# Side-chain swaps in a helical minibinder against a NUDIX protein

The target was a NUDIX domain-containing protein from Bacteria candidate phyla. Every structure and binding outcome described here was computed, not measured.

Target sequence: MPHINELVDWTVEVFIVYQNKVLLRFHDKYQIWLSVGGHVEPNENPNEAALREVREETGLEVKLSDKLLPFQEKTADYEELIPPYFLNIHKISETHRHISLTYFASAESDQIVEPDREKSGGWKWLTKDEIMAATDIKAYVKHYALKALEELHN

Starting binder: NEEEIEELEEAIEIVEEAIEILEDIIDELQEELENADDEDAAEIEEIISDLQYVLRRLRKALYDLEIELIFARQEMNERHHHHNHQQQ

Folding the sequences together gives this model.
């Protein structure tokens, strides 16, 4: 029995801002820039997945931007979740698609602690001008990164 | 390109199969844990913890492959879109 949703996988992406810089990861093997991200696991909601992925990949403590949350309600049987800034869908195979939920987050520190022995890519804090000038960042990653910088401007 | 996309699709399938196998092994160990005495339970829990770490690494690898596939498909679509506009 698969633990990944074979028809639709839910994923999260997190654009983290600190002092008007946004955090991206360069993946050496594929030569691409990524946000923090990963699959939502069966026993967590997307807000929890976003915070988990940030902690696992970067060691940062962050606060998800709740600017889009119109009200907060939480009881034993109901919890209002922070909505994503962006929502998209991508085909992985004929029977498998990703829905990606994009969150913005503010960090209190830029001190990255990568887990263990993984050194597959480097983390970089990029200013608005650096994002705009880059030629090796995919268009939608640029768009989301620039929006995060705008929304979380100090 | 098309060949790069096919390679990524194949790699994704391989990693997905590895994840399923590992998940099954962890499930079997969790069942064994239910019947274990304290000494055996501690050993089984350590093995499960190590395998869960490997599983986490495989899931990260899978995610990265899936993102690369998305980018590769977008790049190919952009070339087709740009080519069609220039033919007008």

The 88-residue binder lay against the target mainly through its second helix. Binder Tyr63 rested on target strand residues, Lys60 faced an acidic target helix, and Ile70 and Phe71 made nonpolar contacts farther along. Each variant was built on the incumbent, the best design so far. Below, target residues are marked as such, and all others are the binder's.

## Glu16 to Leu, Leu62 to Ala, Tyr63 to Ala

Glu16 grazed target His96, Leu62 leaned on target His39, and Tyr63 covered target Thr11, Gly37, Gly38 and His39. With these swaps, binding was expected to fall sharply. No reliable pose emerged, perhaps because the alanines left the glycine-lined surface uncovered.

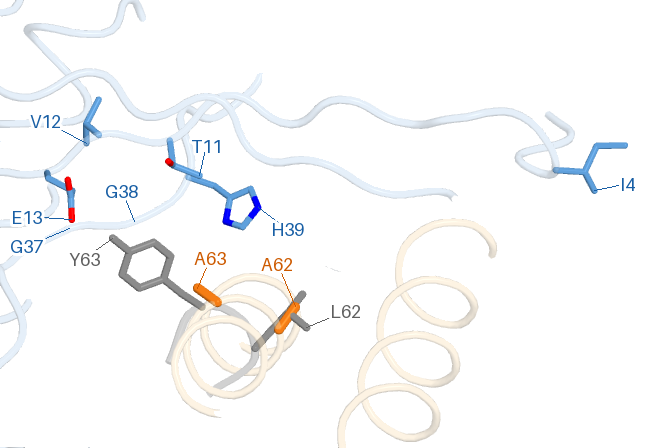
Tyr63 to Ala and Leu62 to Ala near target Thr11, Gly38 and His39, with old side chains gray, new ones orange and target residues blue. These views use one predicted model apiece and draw its polar contacts as dashes; the description keeps to bonds found in a majority of the models.

## Asp24 to Ile, Tyr53 to Glu, Glu66 to Ser, Glu68 to Phe

Asp24 had no steady partner, and Tyr53 hydrogen-bonded to target Asp116. Glu66 hydrogen-bonded to target His39 and His98, while Glu68 lay against target Tyr30 and Ile32. This sequence was predicted to bind about as tightly as the incumbent, which stayed. The bonds to target Asp116 and His39 disappeared, but Phe68 also reached target His27 and Leu34, possibly offsetting the losses.

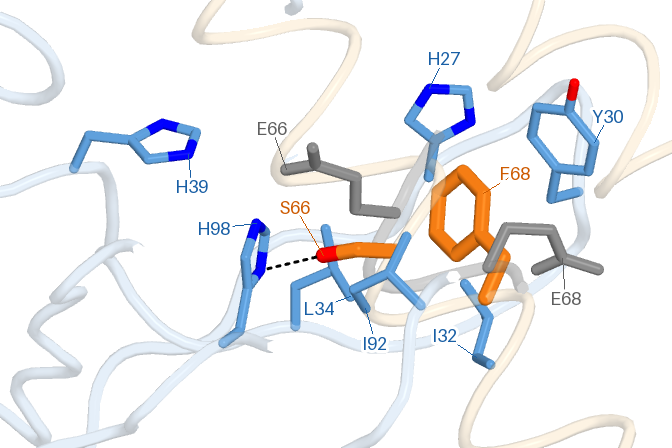
Glu66 to Ser and Glu68 to Phe among target Tyr30, Ile32, His39 and His98.

## Glu23 to Ile, Lys60 to Ile, Tyr63 to Phe

Glu23 brushed the target's N-terminus, Lys60 formed salt bridges with target Glu53, Glu56 and Glu57, and Tyr63 covered the glycine patch. With all three replaced, the modelled hold loosened greatly. The binder could not be placed confidently, and losing either the lysine's charge or the tyrosine's hydroxyl might have contributed.

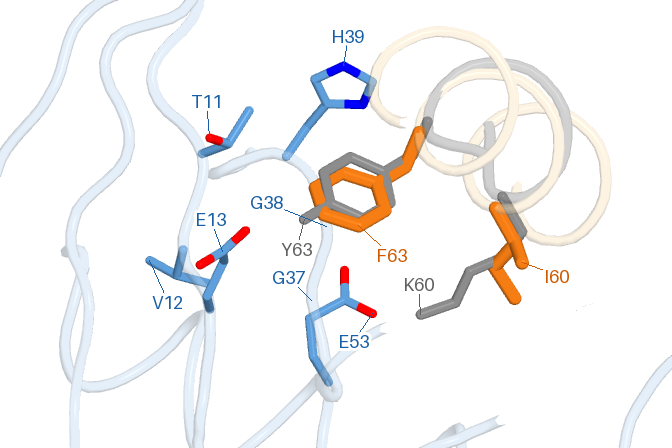
Tyr63 to Phe and Lys60 to Ile, laid onto the earlier pose, near target Gly37, His39 and Glu53.

## Tyr63 to Met, Leu65 to Lys, Glu68 to Arg

Tyr63 sat on the glycine patch, while Leu65 and Glu68 both touched target Tyr30. In short, the prediction was much worse. No dependable pose remained. Methionine may have been a poor substitute for a flat ring, though the new positive charges could also have mattered.

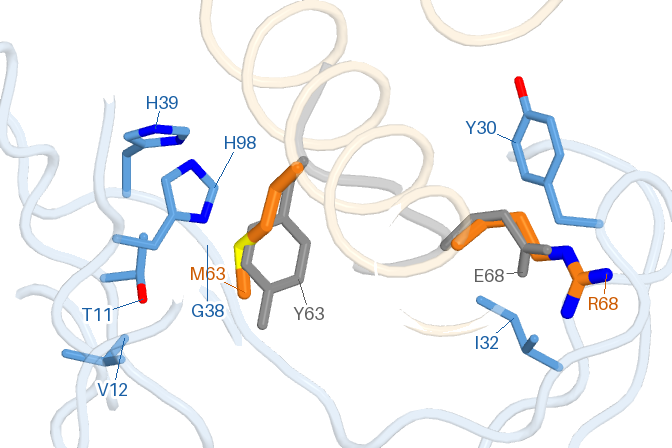
Tyr63 to Met and Glu68 to Arg near target Tyr30, Ile32 and His39.

## Glu66 to Ser

Glu66 bonded to target His39 and His98 and packed against target Ile92, despite the like charge of nearby target Asp9. With serine alone, binding was expected to decrease. The pose became uncertain, suggesting that the carboxylate was useful and that companion swaps had compensated for serine earlier.

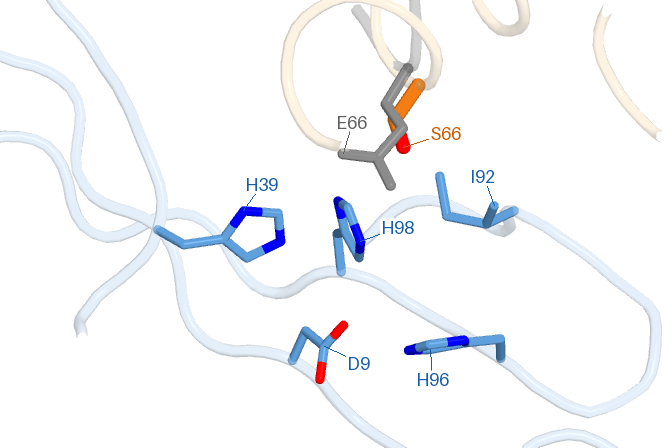
Glu66 to Ser beside target Asp9, His39, Ile92 and His98.

## Glu23 to Gln, Tyr63 to Thr, Asp64 to Met

Glu23 skimmed the target's N-terminus, Tyr63 covered the glycines, and Asp64 paired with target Arg25 and His27. This sequence was predicted to bind far more loosely. It had no trustworthy pose. As with every replacement of Tyr63, the lost tyrosine was a suspect, but accompanying swaps clouded the attribution.

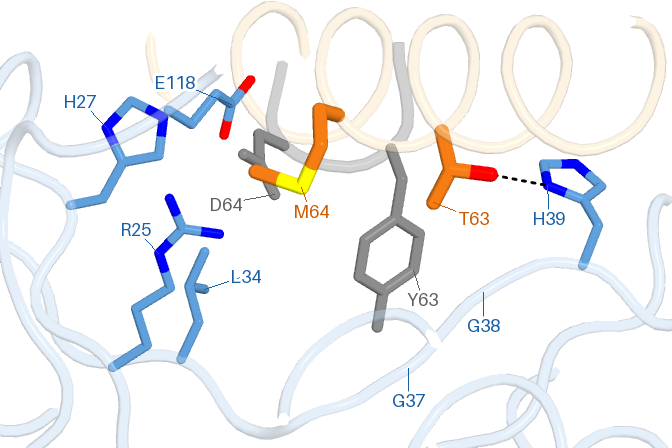
Tyr63 to Thr and Asp64 to Met near target Arg25, His27 and Gly38.

## Arg56 to Met, Lys60 to Tyr, Arg73 to Lys

Arg56 grazed target Glu56, Lys60 bridged the acidic helix, and Arg73 hydrogen-bonded to the backbone of target Lys91 and Ile92. With these swaps present, the computed hold slackened greatly. No convincing pose was found, possibly because two positive charges had been removed beside an acidic surface.

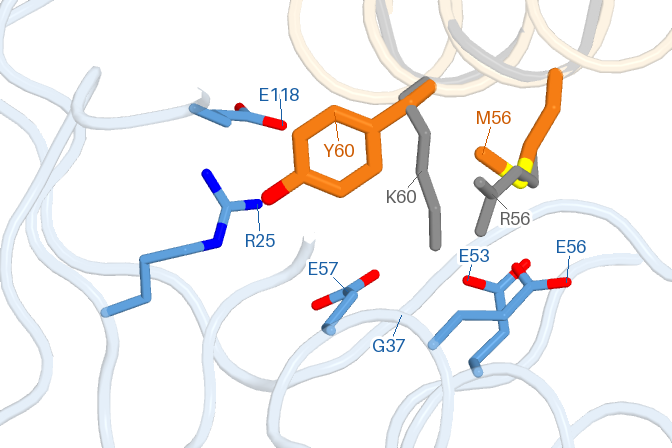
Lys60 to Tyr and Arg56 to Met, laid onto the earlier pose, near target Glu53, Glu56 and Glu57.

## Leu55 to Arg

Leu55 had no lasting target contact. In a word, the prediction was neutral, and the swap was not kept. Arg55 formed a salt bridge with target Glu41, but such a pair at the interface's edge may gain little over contact with water.

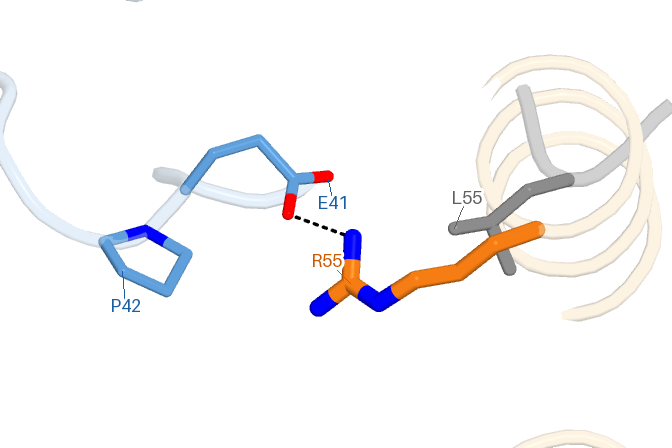
Leu55 to Arg beside target Glu41 and Pro42.

## Ile70 to Phe

Ile70 packed against target His90 and Ile92. With phenylalanine, binding was expected to stay about level, so the incumbent remained. The ring touched target His90 and Tyr140 but left Ile92, and Arg73 lost its bond to target Lys91. This looked like an even trade.

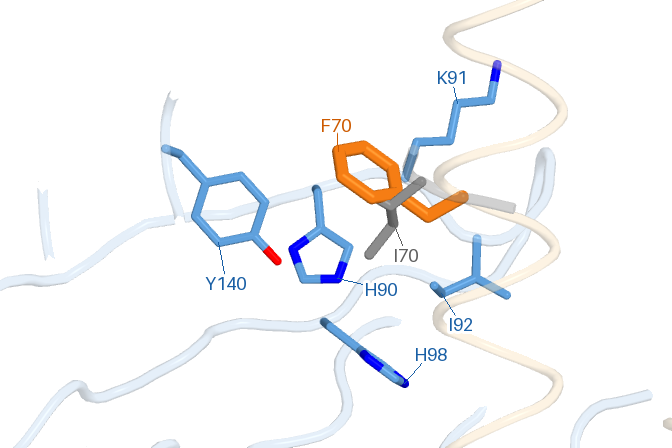
Ile70 to Phe among target His90, Ile92 and Tyr140.

## Ile70 to Met

The branched Ile70 again started against target His90 and Ile92. The methionine sequence was predicted to bind more tightly and became the incumbent. Met70 kept both partners while the pose shifted. Glu4 gained target Lys29 and Tyr30, and Asp64 lost its salt bridge to target Arg25. A flexible, unbranched chain may have let the helix settle differently.

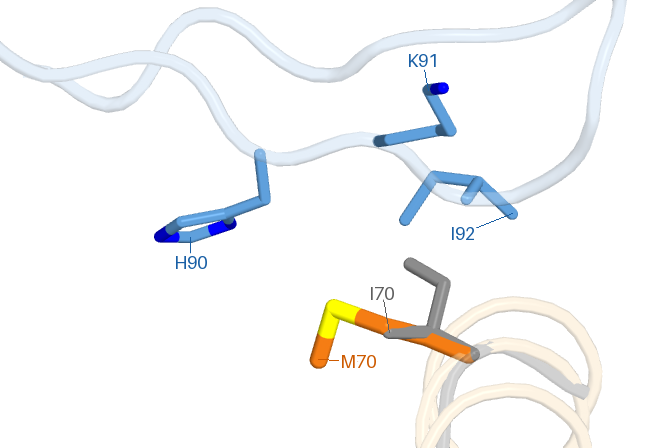
Ile70 to Met near target His90, Lys91 and Ile92, with the old binder laid onto the new pose.

## Glu16 to Arg, Arg59 to Tyr, Glu66 to Asp, Phe71 to Leu

Glu16 now lacked a steady partner, and Arg59 touched target Glu41 and Pro42. Glu66 bonded to target His39 and His98, and Phe71 packed on target Tyr30, Ile32, Leu34 and Lys138. With these swaps, the modelled hold tightened, and all four were carried forward.

Arg16 formed a salt bridge with target Asp9 and a hydrogen bond with target His96. Tyr59 spread over target His39, Glu41 and Pro42, Asp66 bonded to target His96 and His98, and Leu71 met target His27, Tyr30 and Ile32. Arg16 plausibly eased the repulsion between Asp66 and target Asp9, although no single swap could be credited.

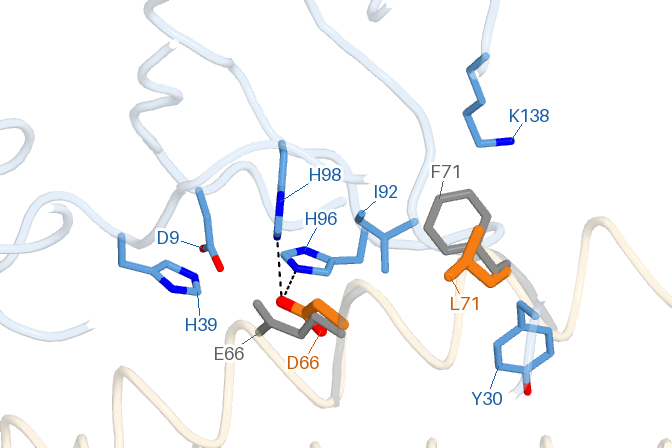
Glu66 to Asp and Phe71 to Leu near target Asp9, Tyr30, His96 and His98.

## Tyr53 to Glu, Leu62 to Pro, Leu71 to Met, Gln74 to Met

Tyr53 no longer had a steady contact. Leu62 leaned on target His39, Leu71 sat by target Tyr30, and Gln74 hydrogen-bonded to target Lys138. Summed up, the prediction was far worse. Met71 kept the leucine's partners, but Pro62 and Met74 only grazed theirs. Proline, which disrupts helices, was the likeliest cause.

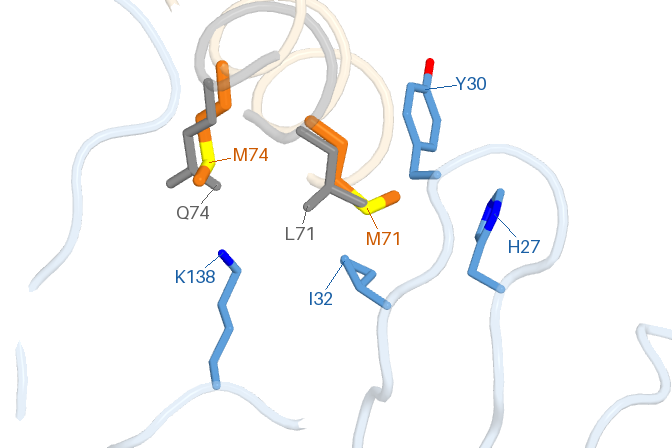
Leu71 to Met and Gln74 to Met near target Tyr30, Ile32 and Lys138.

## Tyr59 to Gly

Tyr59 lay across target His39, Glu41 and Pro42. With glycine there, binding was expected to weaken. Only glancing contact remained, suggesting that the ring's coverage mattered, though glycine may also have destabilized the helix.

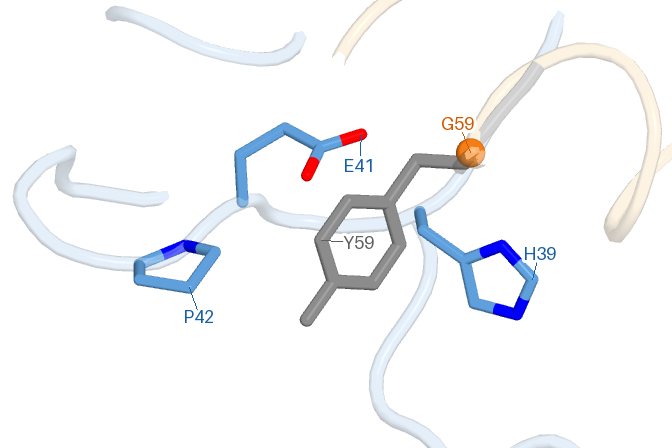
Tyr59 to Gly beside target His39, Glu41 and Pro42.

## Lys60 to Glu, Arg73 to Leu, Gln74 to Lys

Lys60 bridged target Glu53 and Glu56, Arg73 paired with target Glu94, and Gln74 bonded to target Lys138. This sequence was predicted to bind with roughly unchanged tightness and was not adopted. Glu60 had no steady partner, Leu73 kept only its packing on target Ser93, and Lys74 faced the like charge of target Lys138. The contacts did not explain this tolerance.

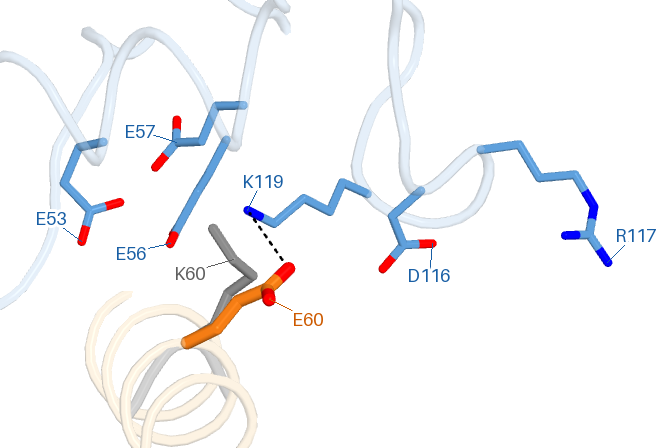
Lys60 to Glu near target Glu53, Glu56 and Glu57.

## Glu9 to Asp, Leu55 to Arg, Arg56 to His

Glu9 and Leu55 had no steady contacts. Arg56 bridged target Glu41 and Glu56 but lay near target Arg52. With these swaps, the computed hold grew tighter, and this variant became the incumbent. Binder Asp9 remained unengaged, Arg55 packed on target Pro42, and His56 hydrogen-bonded to both glutamates. Histidine may have relieved repulsion from target Arg52, but its effect was not isolated.

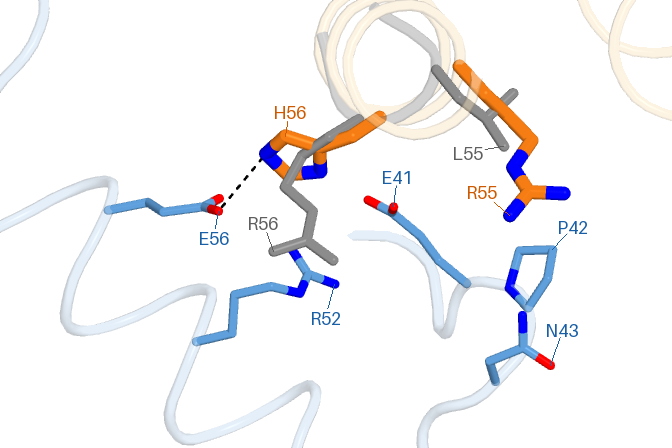
Arg56 to His and Leu55 to Arg among target Glu41, Pro42, Arg52 and Glu56.

## Arg55 to Gln, Lys60 to Arg, Leu71 to Ile

Arg55 rested on target Pro42, Lys60 bridged the acidic helix, and Leu71 touched target His27, Tyr30 and Ile32. In a word, the prediction was worse. Gln55 scarcely reached the proline, Arg60 traded target Glu56 for the backbone of target Gly37, and Ile71 lost target His27. These small losses may have added up.

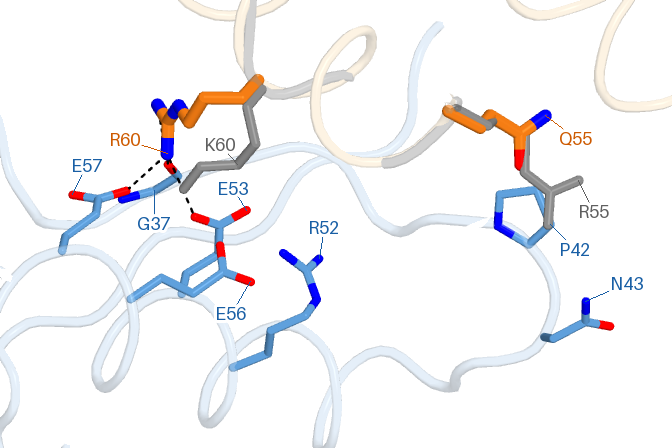
Lys60 to Arg and Arg55 to Gln near target Gly37, Pro42, Glu53 and Glu57.

## The final design and what the target favored

The best design carried Asp9, Arg16, Arg55, His56, Tyr59, Asp66, Met70 and Leu71. It was predicted to bind far better than the start, with a confidently modelled interface.

Final binder: NEEEIEELDEAIEIVREAIEILEDIIDELQEELENADDEDAAEIEEIISDLQYVRHRLYKALYDLDIELMLARQEMNERHHHHNHQQQ

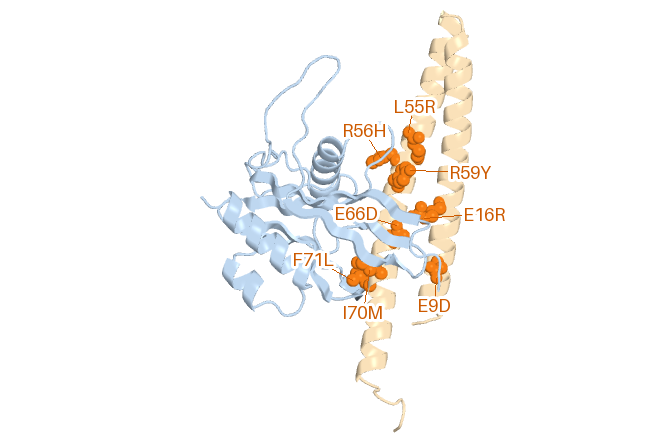
The final complex, with the target pale blue, the binder pale orange and side chains that differ from the start as orange spheres.

The predictions favored an unbroken second helix with Tyr63 on the target's glycine patch, Leu62 against target His39 and Tyr59 over target His39, Glu41 and Pro42. They favored a carboxylate at 66 among the target histidines, flexible Met70 against target Ile92 and a nonpolar side chain at 71 by target Tyr30 and Ile32. Arg16 opposite target Asp9 and His56 between the target glutamates were supported only in combination with other swaps. Lys60 suited the acidic helix, though one variant tolerated its reversal.

The predictions argued against glycine at 59, serine alone at 66 and, less directly, proline in the binding helix or any replacement of Tyr63.